Biochemist: The target is bacterial molybdopterin adenylyltransferase, with this sequence: MINIKIGVVVASDRASAGLYADESGKAIEQVLSEYLLNPLEFVYRLLPDEQDLLEQTLIELSDRASCALIVTTGGTGPALRDVTPEATEAICSKMLPGFGELMRATSLKYVPTAILSRQSAGIRGSSLILNLPGKPKSIRECLEAVFPAIPYCIDLIGGPFLEANTQNIQVFRPKK

The starting design is a 67-residue minibinder: DEELVRRFEEALKGAKKEEAARILAENFTLEEIERLREISLRPNFRFSPEAQYGLQMYLRGKEIKAQ

Here is the predicted structure of the unmutated complex.
Amino acid sequence: MINIKIGVVVASDRASAGLYADESGKAIEQVLSEYLLNPLEFVYRLLPDEQDLLEQTLIELSDRASCALIVTTGGTGPALRDVTPEATEAICSKMLPGFGELMRATSLKYVPTAILSRQSAGIRGSSLILNLPGKPKSIRECLEAVFPAIPYCIDLIGGPFLEANTQNIQVFRPKK
Amino acid sequence: DEELVRRFEEALKGAKKEEAARILAENFTLEEIERLREISLRPNFRFSPEAQYGLQMYLRGKEIKAQ
């Protein structure tokens, strides 16, 4: 079974200043560990909401660490310092708007302010980069919504084979 | 690499965020900084939050000056 490198990037001015323990990054690691049978190797970053630092970090995780999947949390709202989608778009060769659309559609069933969310996803080389909201409760909800498409996406971009734990999540690969 | 990591963590322990890049420039060679960057990308390894932040600030400053 192939080891999977996963980048986890927490964008939070307050967490990076030491005001809170990071819960959302831990939730990403927990949920992905429940979803995948592969041994997982996480590369973790905690950063303030600064676009150039986020860009630098995403590039390093994709180009130097060869992470198959890079999951961010935080910085997806409309506030002045919310820049994660812009950082993602700046360094990706392709954007995949369906990820953000589905996460937002899921959240809108419960809360009208989900319309303010600017989560995105993009491709850099053989890495899928996925932006999640900052709230820990949203991590599982959003991943559950979009994860079924993630393993096939990574197949298509030449990444490693992700083996889903079908007891915990269903995934879809088209039959040939 | 253990001694380099210990020196790095100690140098930034309790340091103000705005001084982190200066402390690194004054106490570490460019070769040592590049080695620390490589170490920071190891799976399941983490520097303390203040040390990781200081490294990122230093590297950001070098990229800006090189432009």

How does it sit on the target?

Structural biologist: All the structures and binding outcomes here are computed, not measured. On binder helix 3, S40 hydrogen-bonds to target R45 and L41 rests against target R64. In the following loop, binder N44 pairs with the backbone of target F42, in a strand. Binder helix 4 and the loop after it reach a target helix carrying D52, L53 and Q56. Each trial alters the working design, meaning the best one so far, and is judged against it.

Biochemist: What does P43R do?

Structural biologist: Binder P43, in the loop after helix 3, leans on target E41. The swap is expected to hurt badly, and no reliable binding mode emerges. Arginine might seem a natural partner for glutamate, but a long side chain may not fit so near the target strand.

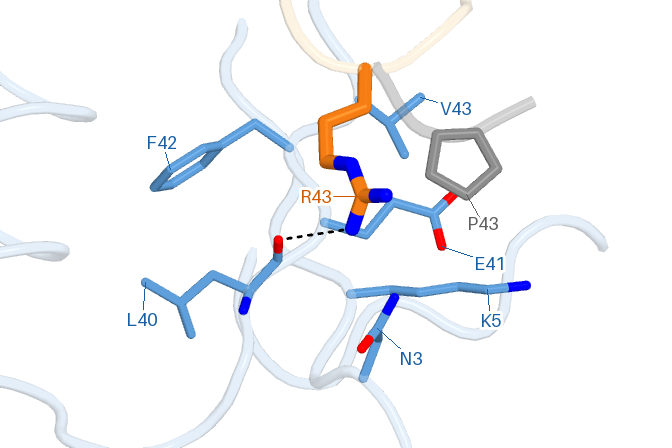
P43R, with the old side chain in gray, the new one in orange, and target residues including K5, E41 and F42 in blue. In every panel, a dashed line is a polar contact in that particular model; a bond that most other predictions lack is treated as absent in the text.

Biochemist: And Q56K, in helix 4?

Structural biologist: Binder Q56 hydrogen-bonds to the target's own Q56 and T57. The variant scores far below the working design and cannot be placed with confidence. Lysine's side chain cannot accept hydrogen bonds as glutamine's can, and its positive charge may be unwelcome near target R45.

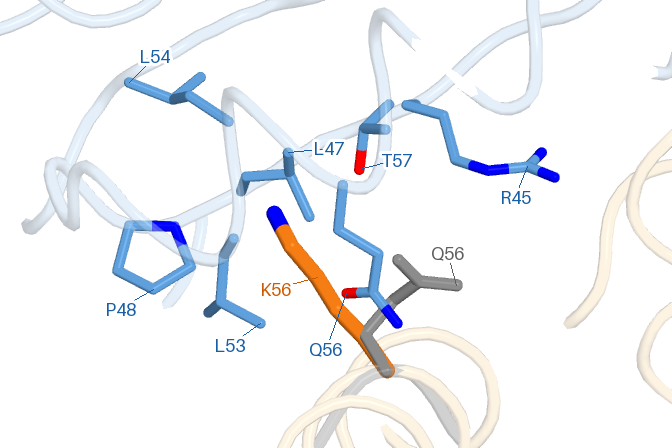
Q56K laid onto the earlier design's pose, with target R45, Q56 and T57.

Biochemist: How about S40A+R60E?

Structural biologist: Binder S40 hydrogen-bonds to target R45, while binder R60, in a loop, forms a salt bridge with target D52 and lies against L53. This is a much poorer predicted binder, with an uncertain pose. Losing the hydroxyl or facing an aspartate with a negative charge could each be responsible.

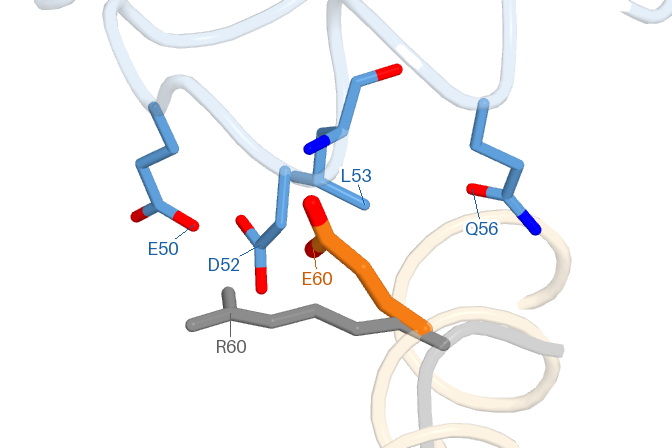
R60E laid onto the earlier design's pose, with target E50, D52 and L53.

Biochemist: What happens with E34Q?

Structural biologist: Binder E34, on helix 3, makes a salt bridge with target R64. The swap is expected to hurt, and the binder's placement becomes doubtful. Glutamine keeps the size but drops the charge, which suggests the attraction is useful in this design.

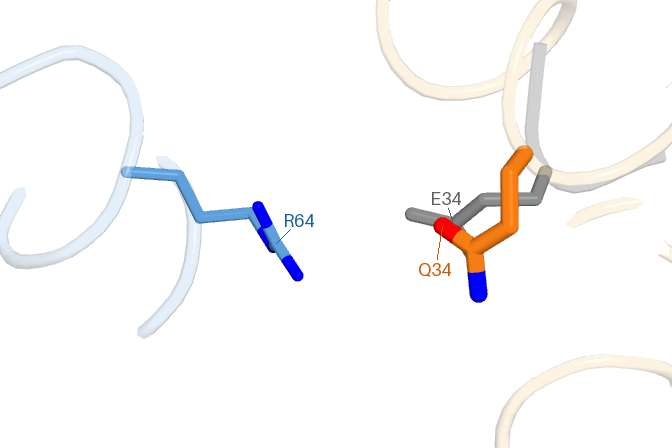
E34Q beside target R64.

Biochemist: What about P43G+L59F?

Structural biologist: Binder P43 rests on target E41, and binder L59, in helix 4, only grazes target Q56 and E60. The pair scores far above the working design and takes its place. G43 lightly brushes target K5, E41, F42 and V43, and F59 just reaches target Q56. The gains appear nearby: binder L41 adds a backbone hydrogen bond to target K5 and packing against A65, and binder N44 adds a hydrogen bond to the backbone of target L40. Glycine may let the loop settle against the strand, but this trial cannot divide the credit between the swaps.

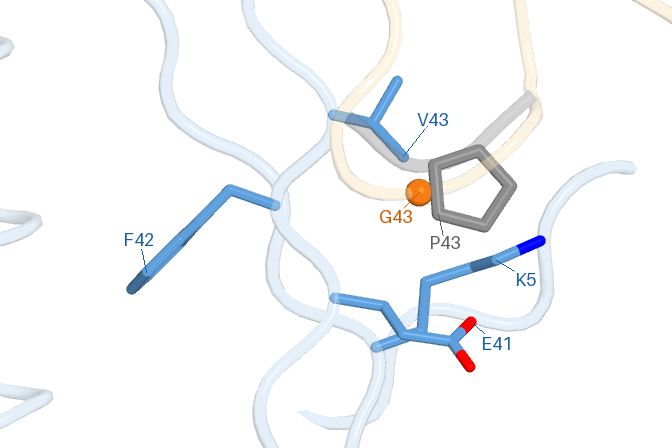
P43G with target K5, E41, F42 and V43.

Biochemist: With G43 and F59 carried forward, what does G43Y+K65Y do?

Structural biologist: Binder G43 skims the target strands, and binder K65, on helix 5, has no lasting contact. The variant is a far poorer predicted binder, without a dependable pose. A bulky ring at 43 could crowd the loop, as arginine may, though the second swap could contribute.

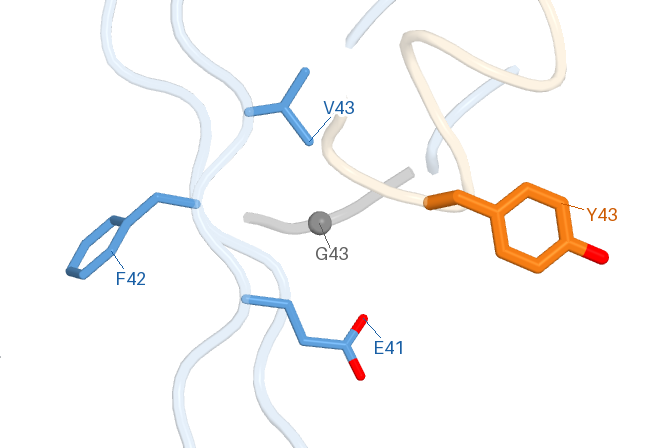
G43Y laid onto the earlier design's pose, with target E41, F42 and V43.

Biochemist: And L41D?

Structural biologist: Binder L41 nestles against target E60, R64 and A65, with a backbone hydrogen bond to K5. The swap is expected to hurt greatly. Aspartate keeps that bond, still touches R64 and A65, and even forms salt bridges with target R45 and R64. However, binder R37 loses its salt bridge to target E60, and binder K17 its hydrogen bond to target S16. The site seems to prefer a nonpolar side chain, perhaps because the new ion pairs cannot repay the cost of stripping water from a carboxylate.

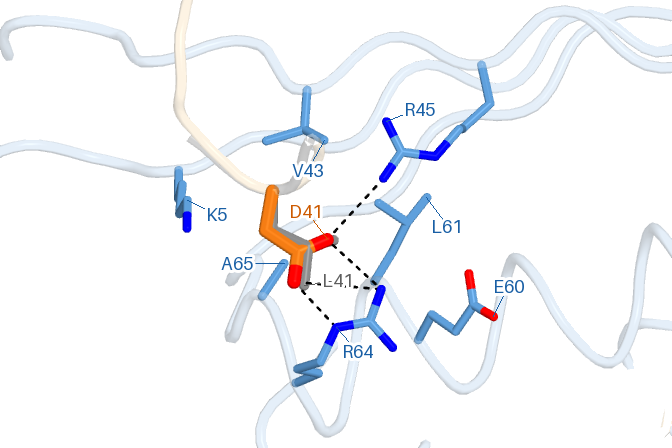
L41D among target K5, R45, E60, R64 and A65.

Biochemist: How does R46M fare?

Structural biologist: Binder loop residue R46 pairs its charge with target E29 and lies against target Y44. The variant scores well below the working design, with no trustworthy pose. Methionine could still cover a ring, so the missing salt bridge is the likelier cause.

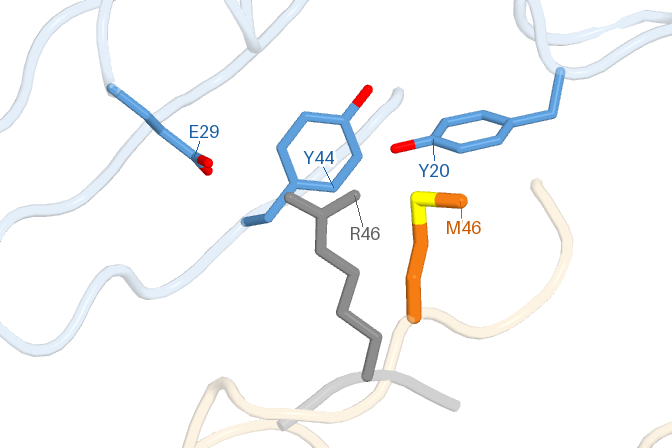
R46M with target Y20, E29 and Y44.

Biochemist: What does K65E change?

Structural biologist: Binder K65 has no steady partner on the target. The variant scores about level with the working design and is not kept. Glutamate finds no partner either, which probably explains the tolerance. The hydrogen bond from binder K17 to target S16 disappears at no apparent cost.

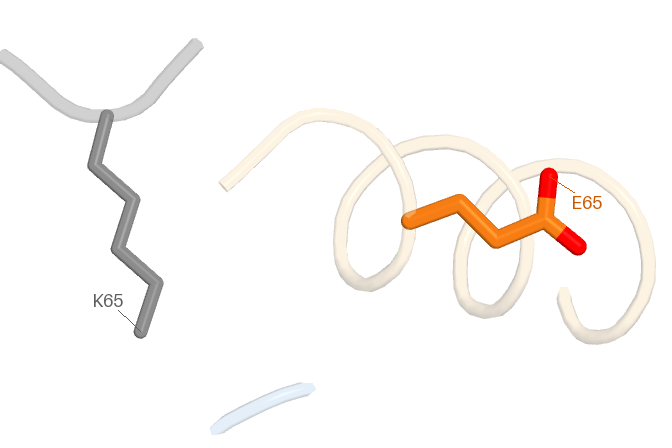
K65E, with the old binder laid onto the new pose and no target residue close enough to draw.

Biochemist: And N44E?

Structural biologist: Binder N44 hydrogen-bonds to the backbone of target L40 and F42, pairs its own backbone with F42, and touches E41. The result is a much poorer predicted binder whose position is unresolved. Glutamate lacks the amide that donates hydrogen bonds to backbone carbonyls, and it may also repel target E41.

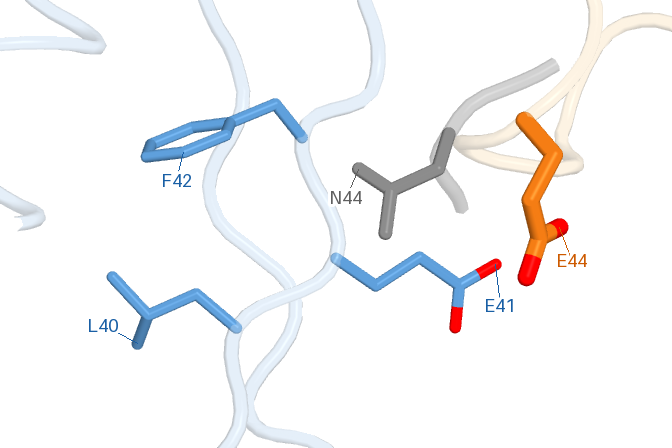
N44E alongside target L40, E41 and F42.

Biochemist: What about K17E, over in helix 2?

Structural biologist: Binder K17 hydrogen-bonds to the backbone of target S16. The swap is expected to hurt severely, leaving no convincing pose. The K65E variant loses that same bond harmlessly, so the contact alone doesn't explain this. Reversing the charge here may matter more.

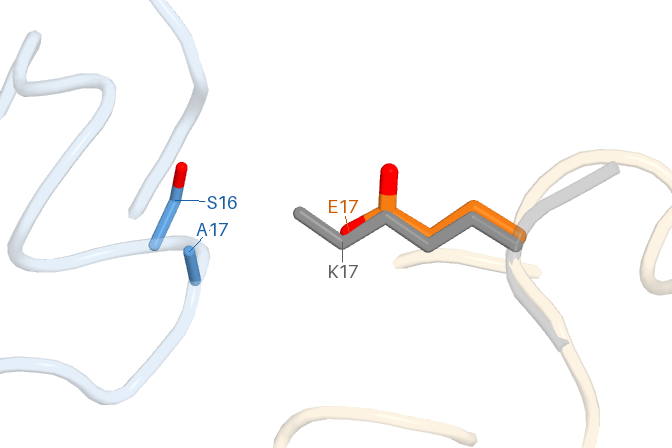
K17E laid onto the earlier design's pose, with target S16 and A17.

Biochemist: How does R37T+N44Q come out?

Structural biologist: Binder R37, on helix 3, forms a salt bridge with target E60 and lies against target R64 despite their like charges. Binder N44 holds the backbone of target L40 and F42. The pair scores far below the working design and has no clear placement. Threonine is probably too short to reach E60, and glutamine may push the amide out of position; either could suffice.

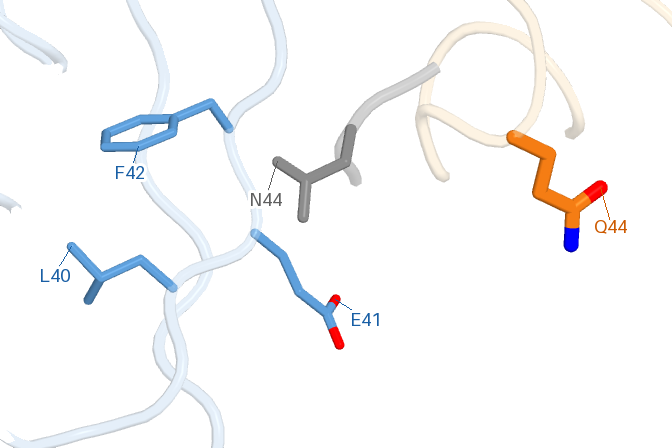
N44Q laid onto the earlier design's pose, with target L40, E41 and F42.

Biochemist: And G43Y+Q56I?

Structural biologist: Binder G43 sits lightly by target E41 to V43, and binder Q56 now hydrogen-bonds to target T57. This is a far poorer predicted binder, with no settled pose. Isoleucine's side chain cannot make that bond, but both trials containing G43Y fall sharply, so the tyrosine could be enough.

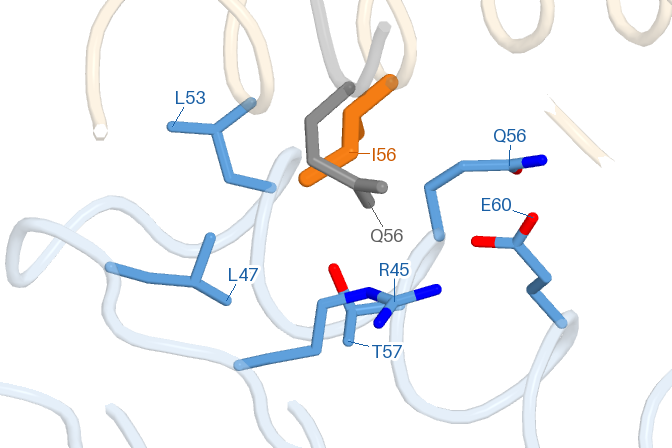
Q56I with target L47, L53, Q56 and T57.

Biochemist: What does Q56Y do alone?

Structural biologist: It replaces the same amide bonded to target T57. The swap is expected to hurt a great deal, and the complex is too uncertain to read contacts from. The rigid ring may be too large for the space beside the target helix.

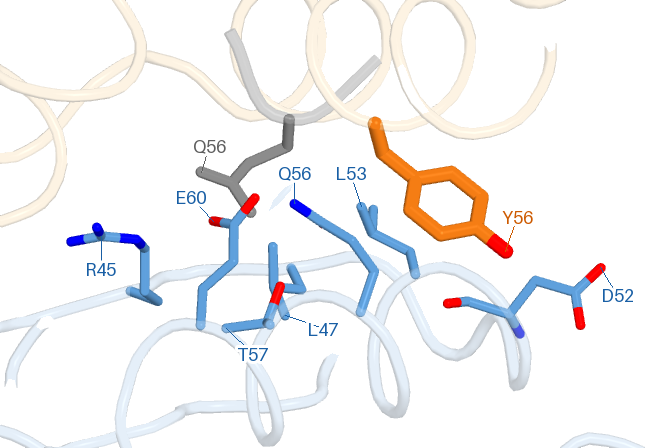
Q56Y with target R45, L47, L53 and T57.

Biochemist: How about S40N+F59E?

Structural biologist: Binder S40 holds target R45 through both backbone and side-chain hydrogen bonds, while binder F59 grazes target Q56. The variant scores far below the working design. N40 keeps only the backbone bond, and E59 remains a marginal contact. Binder E34 gains a salt bridge with target R64, but binder R37 stops resting on R64, and binder K17 releases target S16. Both trials that remove the serine do badly, pointing to its hydroxyl, though neither isolates it.

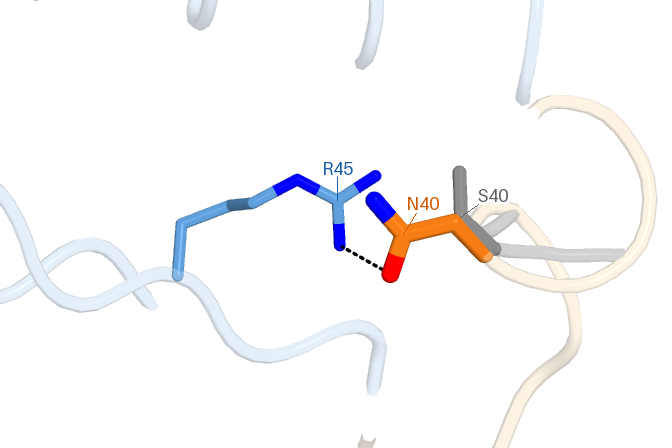
S40N beside target R45.

Biochemist: And Q56E?

Structural biologist: Again the starting contact is binder Q56's hydrogen bond to target T57. This variant is a better predicted binder and becomes the working design. E56 trades that bond for packing against target L47 and a backbone hydrogen bond to target Q56. Unlike lysine, isoleucine or tyrosine, glutamate preserves glutamine's shape. Its charge may also suit nearby target R45, although no salt bridge appears.

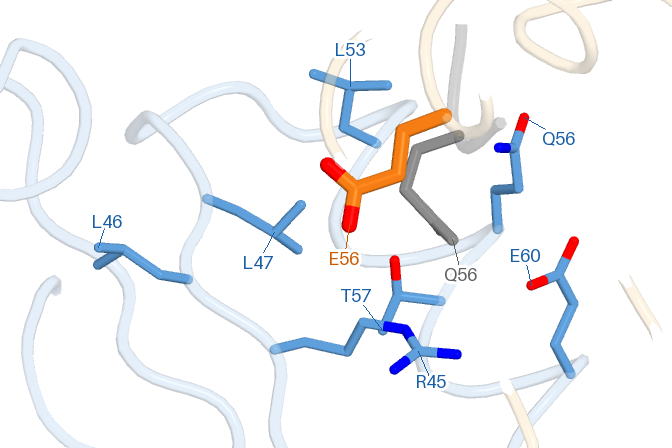
Q56E with target R45, L47, Q56 and T57.

Biochemist: With E56 in place, what does R37Q+F59L do?

Structural biologist: Binder R37 pairs with target E60 and lies along R64, and binder F59 just touches target Q56. The variant scores below the working design. Q37 contacts and hydrogen-bonds to both E60 and R64, L59 brushes target Q56 and E60, and binder E56 comes away from target L47. Neutral hydrogen bonds may not replace the salt bridge, or phenylalanine may help position helix 4; the trial cannot say which.

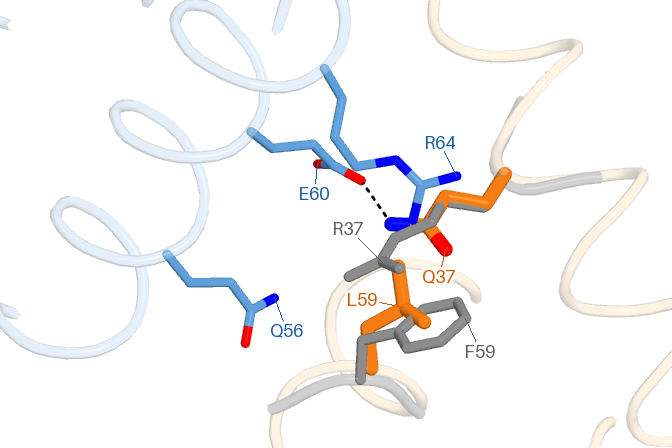
R37Q+F59L with target Q56, E60 and R64.

Biochemist: Which design is best overall?

Structural biologist: The one carrying P43G+Q56E+L59F, a far better predicted binder than the start, with a confidently modelled interface. Its sequence is: DEELVRRFEEALKGAKKEEAARILAENFTLEEIERLREISLRGNFRFSPEAQYGLEMYFRGKEIKAQ

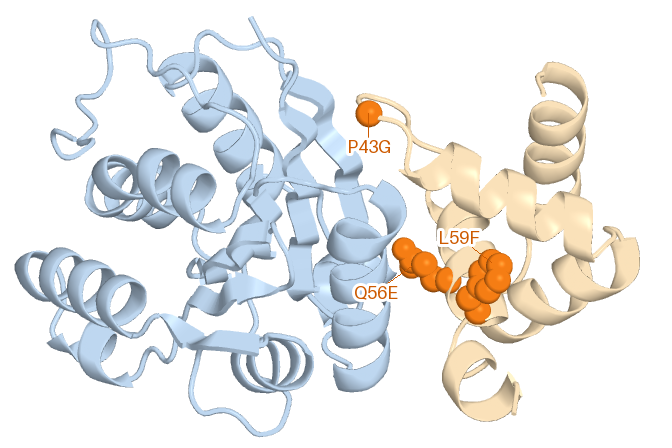
The whole final complex, with the target in pale blue, the binder in pale orange and the side chains that differ from the start as orange spheres.

Biochemist: So what does this target want from a binder?

Structural biologist: The predictions favor a loop fitted closely to the target strand, with asparagine at binder position 44 bonding to the backbone of target L40 and F42, and arginine at 46 meeting target E29 and Y44. Glycine at 43 is favored together with phenylalanine at 59. On helix 3, they favor nonpolar leucine at 41 against target R64 and A65, and an acid at 34. Position 56 does best with glutamate, beside target L47, and 17 with lysine rather than glutamate. Paired swaps also suggest keeping binder S40 for target R45, R37 for target E60, and R60 for target E50 and D52.

They disfavor bulk at 43, lysine or tyrosine at 56, a neutral methionine at 46, and acids at 41 or 44, even when, as at 41, the acid brings new salt bridges.